# Reading a Nanobody Interface on a Methyltransferase, Mutation by Mutation

The target is Methyltransferase type 11 from Hyphomicrobiales, possibly one domain of the full protein. The binder is a nanobody of 126 residues. Every structure and binding outcome described here comes from computer prediction; none was measured in the laboratory.

Target sequence: MSLKARWHKACAETIGSKLFWRIAVDHLSIERELVPLIERHAKGRILDAGAGRLAWRELLARRSSHYLATDYVPAHPDLAFTADLQGGIPLRDASVDTIFCCSVIEHTPEPWRVLPEFRRILAPGGRVILSVPFLYYLHDAPHDYFRFTRHGIERLAEAADLDIVEINVSGGMAHAFGQAFSLVWAGLFWTRKAPWLVTLPAAAVFSMCRMLDRLDRSGLFAQTVNAVLTPKAPGTARPAMPPATAAERPA

Starting binder sequence: DVQLVESGGGLVQAGGSLRVSCAASGRTDSINAVGWFRQAPGKEREFVAAIIYGFDGTYYADSVKGRFTISRDSAKNTVYLQMNSLKPEDTAVYYCAAYLSTILTGLQPPSSYDYWGQGTQVTVSS

Predicted starting complex, target first:
């Protein structure tokens, strides 16, 4: 059994529980950076886009007036509907106040079609909270197509007529090496009978990585890029602004 | 409490069209989605279509997609199901149901819905 197969077995045996997130060592780093973004920006009618098994539902729903979850596949009975985020989301223009999309667009063959569709359904002043992989191991093969730098996200946002409100990264150099080690360790030693053989070393590795990566501000080894996007407004421009945003989004 | 009354059912030939209506009364402000279901004799109640109020979203079962259209008139508190290109297998009692949760999940299971209408018969002759 390959390391990949052993890892998938460990994940499958823990999926849907808090234990899954302890063997998925990278999750705590992502949560530390993404939770504050949710707390600052998520409100109103919230779409959990690519929700999968609804890992973020509790936090998002607490901040919502209405919560709706979708994915390309029927991964969970509590999904409202299935949709291809690359086009044809069955929601009206300007009907969503917050779109949350975490670890999704790297699995789409044409991610440049996703943000324009988000722009279409997003209300004026609305926000997209987006998280994408940069230095991240291969997952969900063969449907794992992209890794994104912050500059790639900036280009996608510009092409979709979206401004970046804020952008940060999760993880760092120590975390990149620590994640690789923890994945191999889990693949070698995971068992339902003694989950602590994996969860305790993973917690120790995370603690060490968090400490060491406090000193790494480079972004060179970030695991994910996290961004908050909003529709470009014509602004209160001092010259009369042309409708450049409409002309700049022909596709 | 919410009351739902379906109307517009009847007999129609295959290939024909029919529009059924679901009129809501009572505390209609609490409705966040309306679903249409159908039940053929000897079968379980199955999902047909739903309309989501806050997002103005629509969702259809695969068996009716492209043939049926769900819509609403908020001024009349009425949801419509326009059924085109009807087939004999569409013969059933059609029910509307109101969904009151702001957590808009699980729109296909009948058990997720809080209030139900009495149903209207749709019969498609071959």
């Amino acid at each position: 059994m390959s390391l990949k197969a052993r890892w998938h077995k460990a994940c499958a045996e823990t999926i849907g529980s808090k234990l899954f997130w302890r063997i998925a060592v990278d999750h705590l780093s992502i949560e530390r950076e993404l939770v504050p973004l949710i707390e600052r920006h998520a409100k109103g009618r919230i779409l959990d886009a690519g929700a999968g098994r609804l890992a973020w539902r509790e936090l998002l729903a607490r901040r919502s007036s209405h919560y709706l979850a979708t994915d390309y596949v029927p991964a969970h009975p509590d999904l409202a509907f299935t949709a291809d985020l690359q086009g044809g989301i069955p929601l009206r223009d300007a009907s969503v106040d917050t779109i949350f999309c975490c670890s999704v667009i790297e699995h789409t063959p044409e991610p440049w079609r996703v943000l324009p569709e988000f722009r279409r359904i997003l209300a004026p002043g609305g926000r997209v909270i987006l998280s994408v992989p940069f230095l991240y191991y291969l997952h969900d093969a063969p449907h794992d197509y992209f890794r994104f730098t912050r500059h790639g996200i900036e280009r996608l946002a510009e092409a979709a007529d979206l401004d970046i409100v804020e952008i940060n990264v999760s993880g760092g150099m120590a975390h990149a090496f620590g994640q690789a080690f923890s994945l191999v360790w889990a693949g070698l030693f995971w068992t339902r009978k003694a989950p602590w053989l994996v969860t305790l070393p993973a917690a120790a590795v995370f603690s060490m990585c968090r400490m060491l990566d406090r000193l790494d501000r480079s972004g060179l080894f970030a695991q994910t890029v996290n961004a908050v996007l909003t529709p470009k407004a014509p602004g209160t421009a001092r010259p009369a602004m042309p409708p450049a945003t409409a002309a700049e989004r022909p596709a | 409490d919410v009351q739902l009354v379906e109307s517009g059912g009847g007999l129609v030939q295959a290939g024909g069209s029919l529009r059924v209506s679901c009129a809501a009364s009572g505390r209609t402000d609490s409705i966040n989605a309306v679903g249409w279901f159908r039940q053929a004799p000897g079968k379980e109640r199955e999902f047909v279509a739903a309309i989501i109020y806050g997002f103005d979203g629509t969702y259809y079962a695969d068996s009716v997609k492209g043939r049926f259209t769900i819509s609403r008139d908020s001024a009349k508190n009425t949801v419509y199901l326009q059924m085109n290109s009807l087939k004999p297998e569409d013969t059933a009692v059609y029910y509307c149901a109101a969904y009151l949760s702001t957590i808009l999940t699980g729109l296909q299971p009948p058990s997720s819905y809080d209030y139900w209408g009495q149903g209207t018969q749709v019969t498609v002759s071959s």

Residues are numbered sequentially along each chain. In the predicted starting complex, two binder loops do most of the work. In CDR2, Phe55 packs against the target's Arg45, Ile46, His66, Leu68, Leu91 and Val96, while Asp56 forms a salt bridge with the target's Arg92. In CDR3, residues 102 to 107 run along the target's Tyr67, Asp78 and Ala80, largely through backbone hydrogen bonds. CDR1 adds one hydrogen bond, from Asn32 to the target's His66.

Each design below mutates the template, meaning the best design so far. Its mutations are carried forward only if it is predicted to bind better than the template.

## 1. Asn32, Asp56 and Thr105

The binder bearing asparagine 32 to serine, aspartate 56 to arginine and threonine 105 to tyrosine is predicted to engage the target far less tightly than the template does, so the template stands. Asp56 had paired with the target's Arg92, Asn32 had bonded to His66, and Thr105 had packed on Tyr67 and Asp78. The model now finds no reliable placement for the binder. Arginine 56 would set positive charge against positive charge at Arg92, a likely contributor, though the three mutations cannot be separated.

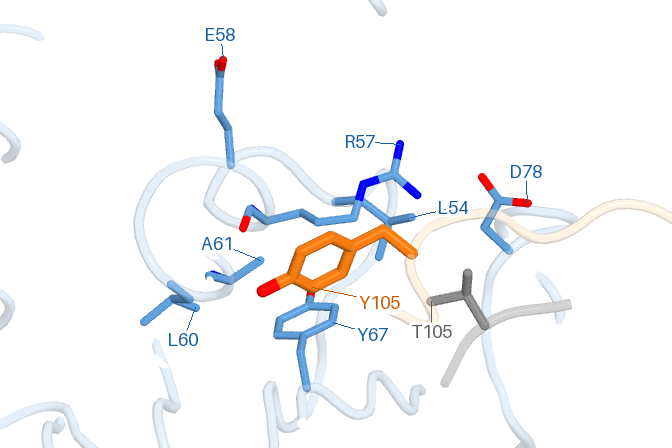
Threonine 105 to tyrosine near the target's Arg57, Tyr67 and Asp78 (old side chain gray, new one orange, target residues blue). Throughout, dashed lines are the polar contacts of just the one model drawn; a bond that most other predictions lack is treated as absent in the text.

## 2. Leu107

Swap in leucine 107 to phenylalanine and the binder ends up much weaker, by prediction; the template is unchanged. In the template, Leu107 packs on the target's Ala80 near the end of the CDR3 contact. With phenylalanine there, the predicted complex loses its definition. This mutation is alone, so the loss belongs to it. Phenylalanine is also greasy, so its larger size is the likelier problem.

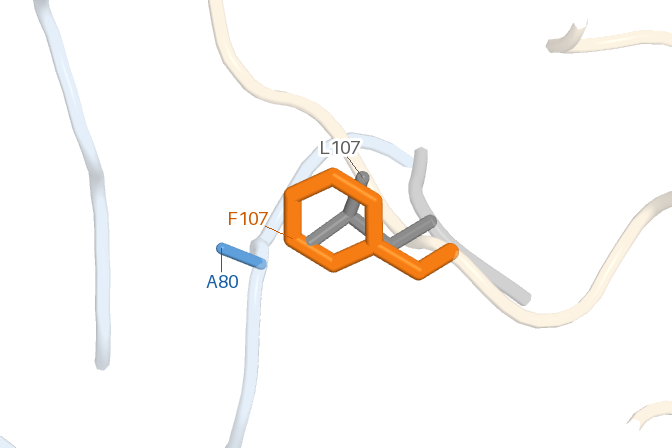
Leucine 107 to phenylalanine beside the target's Ala80.

## 3. Phe55 and Leu104

A variant with phenylalanine 55 to serine and leucine 104 to isoleucine is predicted to bind the target far less tightly than the template, which is kept. Phe55 has the broadest contact in the interface, and Leu104 packs on the target's His66 and Leu68 while its backbone bonds to Tyr67. No dependable interface survives in the model. Serine is small and polar, so it probably cannot replace the ring's greasy contacts, but isoleucine 104 may share the blame.

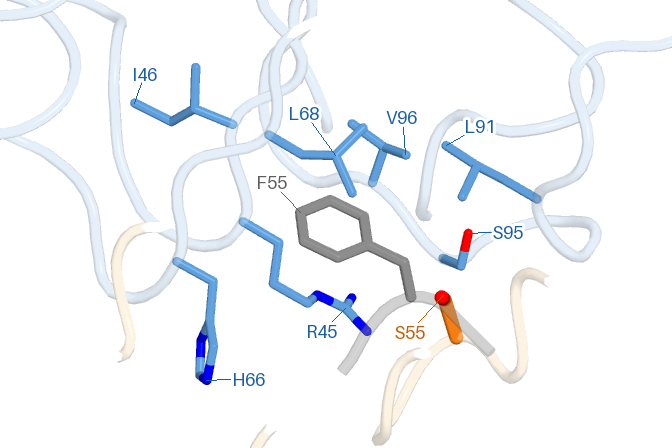
Phenylalanine 55 to serine among the target's Arg45, His66, Leu68, Leu91 and Val96.

## 4. Asp56, Tyr59 and Ile103

Aspartate 56 to threonine, tyrosine 59 to glutamate and isoleucine 103 to serine are together predicted to be strongly unfavorable for binding, and the template stays. The first removes the charge that meets the target's Arg92. The second replaces a ring packed on Phe81, and the third a greasy side chain packed on Ala61 and Tyr67. The model cannot settle on a binding arrangement. Losing charge and greasy surface together plausibly explains this, without showing which loss matters most.

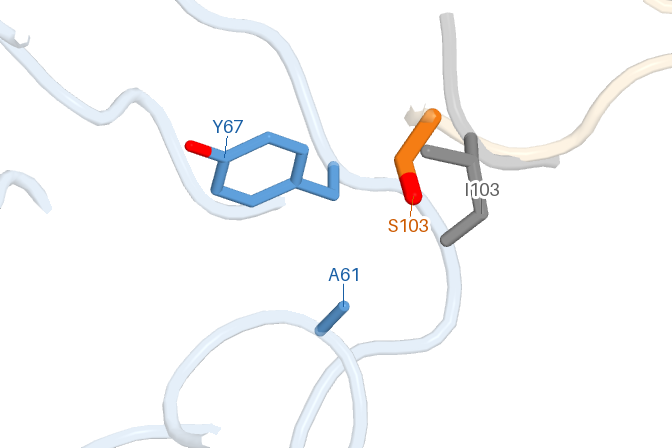
Isoleucine 103 to serine near the target's Ala61 and Tyr67.

## 5. Ile52 and Leu104

The binder bearing isoleucine 52 to glutamate and leucine 104 to methionine engages the target far less tightly than the template does, according to the prediction. The template goes forward unaltered. Ile52 packs on the target's Leu68 and Phe81, and Leu104 on His66 and Leu68; neither contact can be read with confidence in the new model. A charged glutamate is a poor match for Leu68 and Phe81, which makes it the natural suspect, though this pair alone cannot prove it.

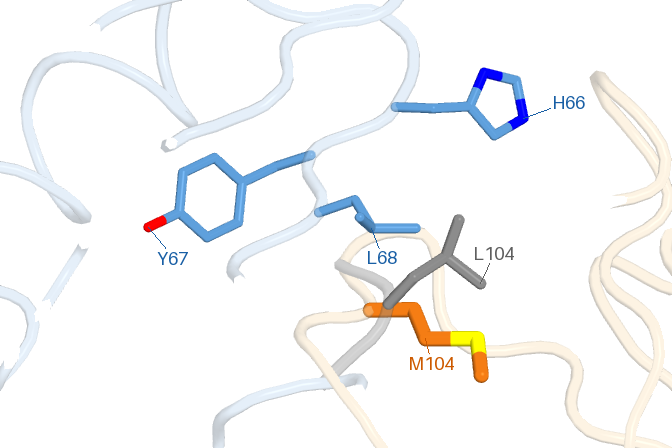
Leucine 104 to methionine near the target's His66, Tyr67 and Leu68.

## 6. Gly54, Leu104 and Thr105

Swap in glycine 54 to threonine, leucine 104 to histidine and threonine 105 to histidine, and the binder is predicted to end up much weaker. The template remains. Gly54 offers a backbone hydrogen bond to the target's Arg45, while Leu104 and Thr105 line the CDR3 contact with His66, Leu68, Tyr67 and Asp78. The binder's position becomes uncertain. Histidine 104 is more polar than leucine and may suit Leu68 less well, but the three effects are entangled.

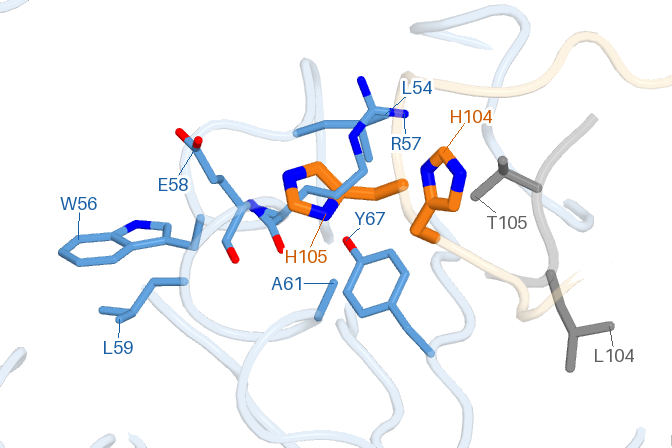
Threonine 105 and leucine 104, both to histidine, near the target's Arg57, Ala61 and Tyr67.

## 7. Gly54 and Ile103

A variant with glycine 54 to tryptophan and isoleucine 103 to phenylalanine is predicted to bind far less tightly than the template, which is retained. Gly54 has no side chain to contact the target, only its backbone bond to Arg45; Ile103 packs on Ala61 and Tyr67. Both replacements are larger, and the model loses track of the interface. Crowding is a reasonable inference, at either position or both.

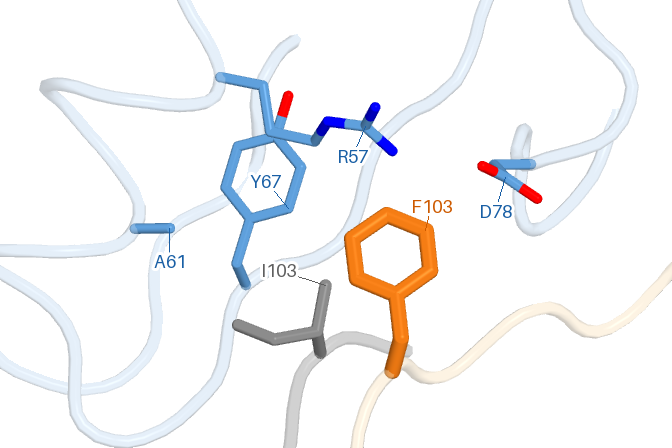
Isoleucine 103 to phenylalanine near the target's Arg57, Ala61, Tyr67 and Asp78.

## 8. Ile52 and Thr102

Isoleucine 52 to phenylalanine with threonine 102 to tyrosine is predicted to be strongly unfavorable for binding; the template holds. Ile52 packs on the target's Leu68 and Phe81. Thr102 packs on His66 and makes a backbone pairing with Tyr67. Neither set of contacts is recovered convincingly. Both new side chains are bulky aromatics, so a lack of room may be the cause, but the pair leaves open which one matters.

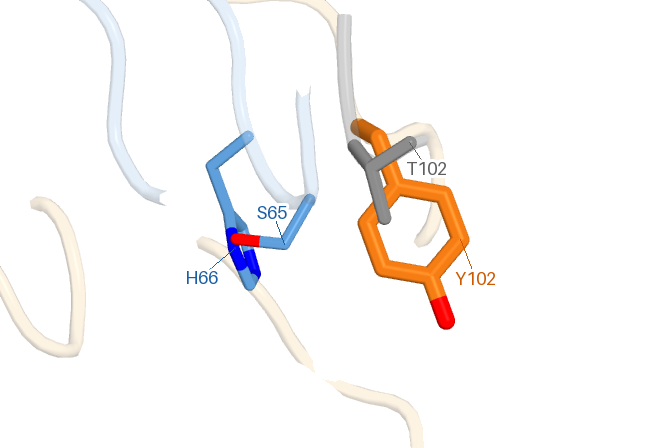
Threonine 102 to tyrosine near the target's Ser65 and His66.

## 9. Asp56, Leu104 and Thr105

The binder bearing aspartate 56 to glutamate, leucine 104 to methionine and threonine 105 to asparagine is predicted to engage the target about as tightly as the template does. With no gain, the template is not replaced. Glutamate 56 still packs on the target's Arg92, though the salt bridge is no longer seen. Methionine 104 keeps His66 and the backbone bond to Tyr67 but loses Leu68. Asparagine 105 gives up Tyr67, keeps Asp78 and gains a hydrogen bond to Arg57. These gains and losses may roughly cancel. Methionine 104 is evidently tolerable here, which deepens suspicion of glutamate 52 in design 5.

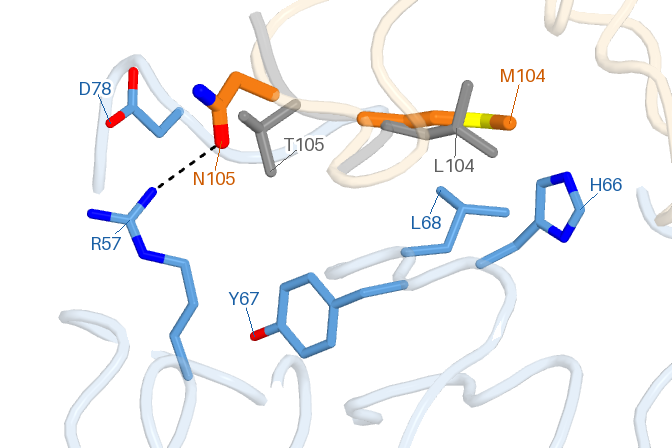
Leucine 104 to methionine and threonine 105 to asparagine near the target's Arg57, His66, Leu68 and Asp78.

## 10. Phe55, Ile103 and Gly106

Swap in phenylalanine 55 to glutamate, isoleucine 103 to tyrosine and glycine 106 to tyrosine, and the predicted result is a much weaker binder. The template persists. Phe55 covers the target's greasy Leu68, Leu91 and Val96; Ile103 packs on Ala61 and Tyr67; Gly106 pairs through its backbone with Asp78. None of this is reliably retained. Glutamate's charge looks ill suited to the greasy surface under position 55, although the two tyrosines may also contribute.

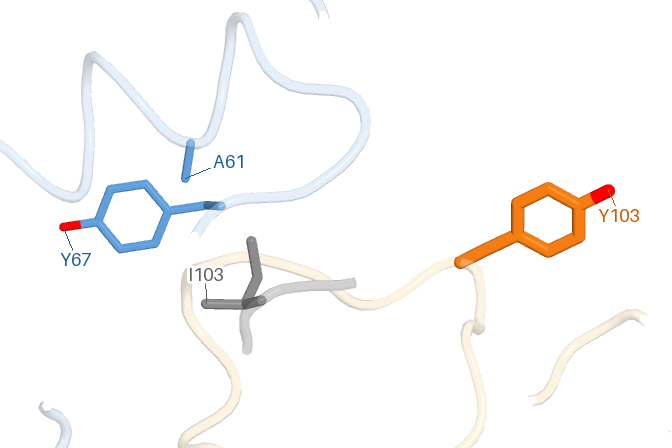
Isoleucine 103 to tyrosine near the target's Ala61 and Tyr67.

## 11. Thr102 and Leu107

A variant with threonine 102 to tyrosine and leucine 107 to proline is predicted to bind the target far less tightly than the template, which continues unchanged. Thr102 touches the target's His66 and pairs with Tyr67 through its backbone; Leu107 packs on Ala80. The model gives no trustworthy view of either contact. Proline restricts the backbone, which may disturb this loop, but tyrosine 102 cannot be excluded as the cause.

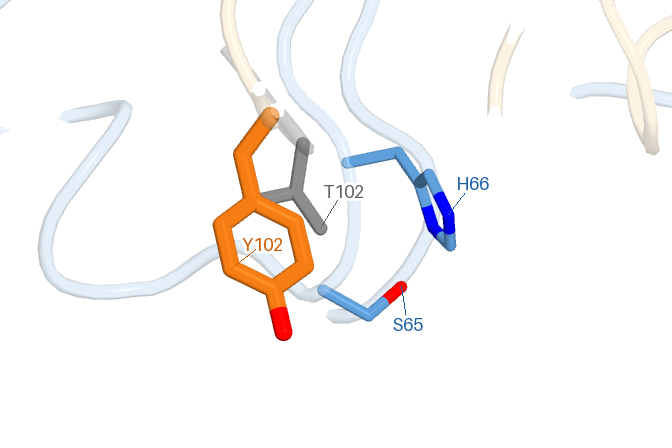
Threonine 102 to tyrosine near the target's Ser65 and His66.

## 12. Gly54, Gly57 and Gly106

Glycine 54 to alanine, glycine 57 to lysine and glycine 106 to arginine are jointly predicted to be strongly unfavorable for binding, so the template stays put. Gly54 and Gly106 make backbone hydrogen bonds to the target's Arg45 and Asp78, and Gly57 only grazes Pro90 and Leu91. The interface is no longer resolved. Long side chains at 57 and 106 may not fit where glycine sat close to the target, but the mutations were not tested apart.

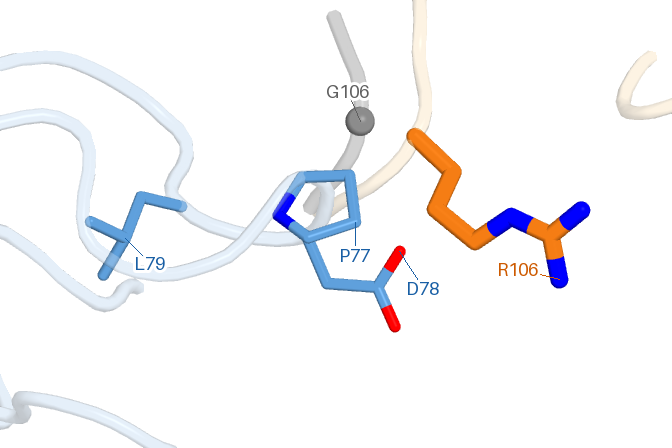
Glycine 106 to arginine near the target's Pro77, Asp78 and Leu79.

## 13. Phe55 and Ile103

The binder bearing phenylalanine 55 to tyrosine and isoleucine 103 to leucine is predicted to engage the target far less tightly than the template does. The template is kept. These are conservative swaps: tyrosine retains the ring and leucine remains greasy. Even so, the contacts around Phe55, and those of Ile103 with Ala61 and Tyr67, are not confidently reproduced. Tyrosine's added hydroxyl may be unwelcome near Leu91 and Val96, but the contacts do not settle the matter.

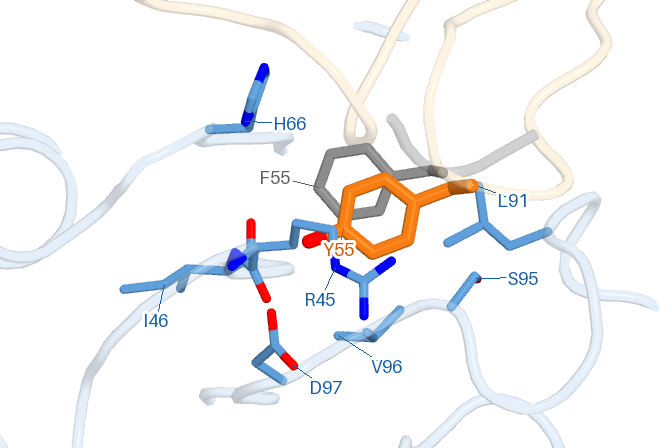
Phenylalanine 55 to tyrosine near the target's Arg45, His66, Leu91 and Val96.

## 14. Gly54

Swap in glycine 54 to histidine and the binder is predicted to end up stronger. This design becomes the new template. The backbone hydrogen bond to the target's Arg45 remains, and the new side chain packs on His66, where glycine had nothing to offer. Leu104 loses its own packing on His66. As the only mutation, histidine 54 earns the predicted gain, probably through the added ring contact.

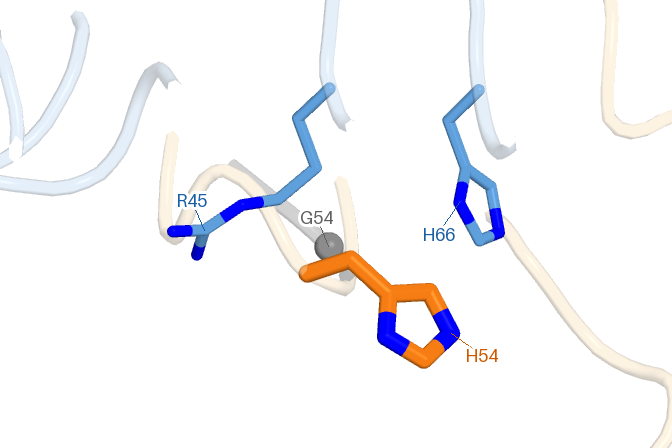
Glycine 54 to histidine near the target's Arg45 and His66.

## 15. His54, Phe55 and Gly106

A variant with histidine 54 to tyrosine, phenylalanine 55 to isoleucine and glycine 106 to isoleucine is predicted to bind far less tightly than the template, so histidine 54 is retained. In this template, His54 packs on the target's His66, Phe55 also pairs with Arg92 through its backbone, and Gly106 pairs with Leu79. The model cannot place the altered binder securely. Isoleucine 55 is greasy but lacks a ring, and may cover less of the surface; the other two changes remain possible causes.

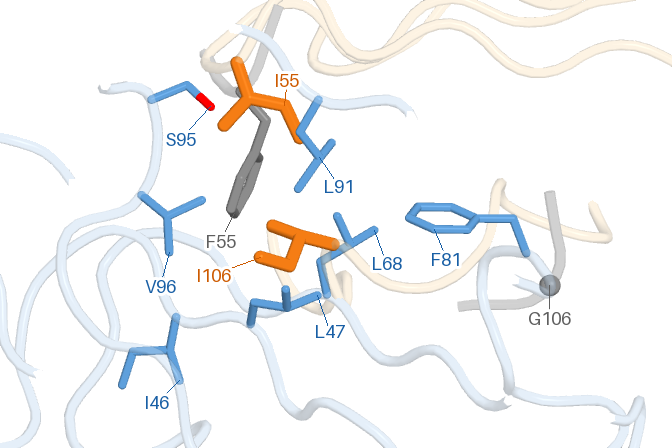
Phenylalanine 55 and glycine 106, both to isoleucine, near the target's Ile46, Leu68, Leu91 and Val96.

## 16. Thr102 and Pro109

Threonine 102 to serine with proline 109 to arginine is predicted to be favorable for binding, and both mutations enter the template. Serine 102 keeps its packing on the target's His66 and its backbone pairing with Tyr67, and its side chain adds a hydrogen bond to the backbone of Ser65. Pro109 had no steady contact; arginine 109 bonds to the backbone of Pro77 and forms a salt bridge with Asp78. Opposite charges make that bridge a sensible source of the gain, but the two mutations share the credit.

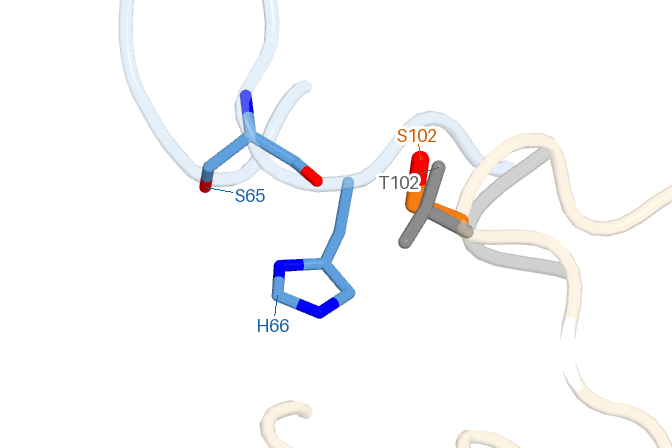
Threonine 102 to serine near the target's Ser65 and His66.

## 17. Asp29, Leu104 and Pro110

The binder bearing aspartate 29 to serine, leucine 104 to tyrosine and proline 110 to alanine is predicted to engage the target more tightly than the template does, and it becomes the template. Tyrosine 104 packs on the target's His66 and Leu68, hydrogen-bonds to His66 and keeps the backbone pairing with Tyr67. Positions 29 and 110 have no steady target contact before or after. Backbone bonds from Gly106 to Leu79 and Leu107 to Ala80 appear, while Asn32 loses His66 and Ser102 loses its bond to Ser65. Tyrosine's mix of ring and polar group is the likeliest reason, though it was not tested alone.

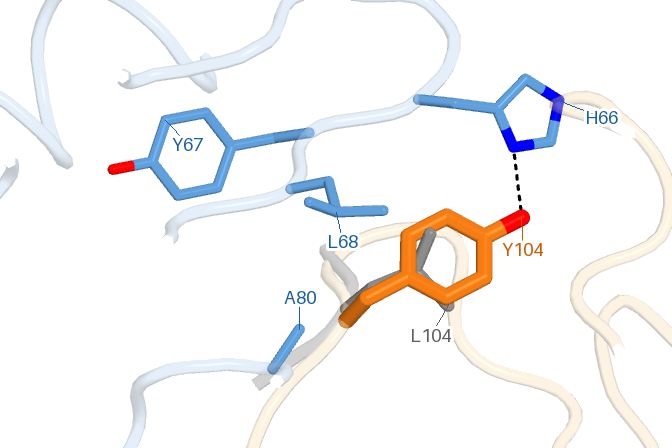
Leucine 104 to tyrosine near the target's His66, Tyr67, Leu68 and Ala80.

## The best design

Design 17 is the best of the series, and is predicted to bind far better than the starting binder. It carries serine 29, histidine 54, serine 102, tyrosine 104, arginine 109 and alanine 110.

Final binder sequence: DVQLVESGGGLVQAGGSLRVSCAASGRTSSINAVGWFRQAPGKEREFVAAIIYHFDGTYYADSVKGRFTISRDSAKNTVYLQMNSLKPEDTAVYYCAAYLSSIYTGLQRASSYDYWGQGTQVTVSS

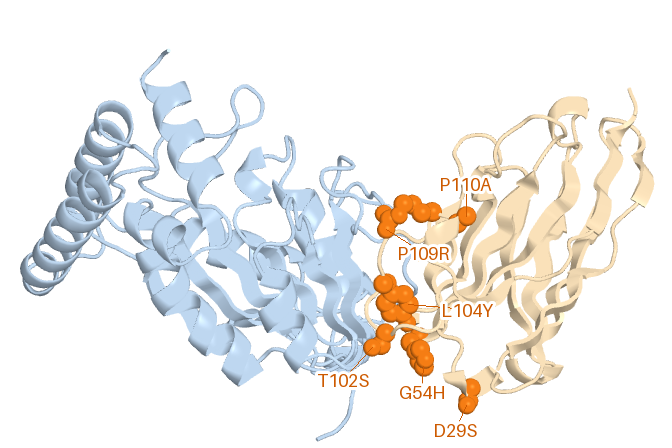
The whole final complex, with the target pale blue, the binder pale orange and the side chains that differ from the start shown as orange spheres.

## What this target wants from a binder

The predictions favor a large aromatic anchor at position 55, set against the target's Arg45, His66, Leu68, Leu91 and Val96. Serine, glutamate, tyrosine and isoleucine all appeared in failing designs, though always with other mutations. Beside it, position 56 favors an acid facing Arg92: glutamate is tolerated in company, while arginine and threonine occur only in designs that fail.

His66 rewards aromatic partners. Histidine 54 has the clearest support, having been tested alone; tyrosine 104 looks promising but arrived with two other changes. Aromaticity is no general recipe, however, since tryptophan or tyrosine at 54 and tyrosine at 102 appear in failing sets. Position 102 seems to prefer something small, such as threonine or serine.

Along the CDR3 edge, the predictions favor keeping isoleucine 103, glycine 106 and leucine 107. Only phenylalanine 107 was shown to be harmful by itself; the evidence at 103 and 106 comes from combinations. Near Asp78, a positive charge at position 109 looks useful. At position 52, a greasy isoleucine suits Leu68 and Phe81, and glutamate is best avoided. The broad lesson is to preserve the greasy core and the backbone pairing, then add side chains where the template leaves target surface unused.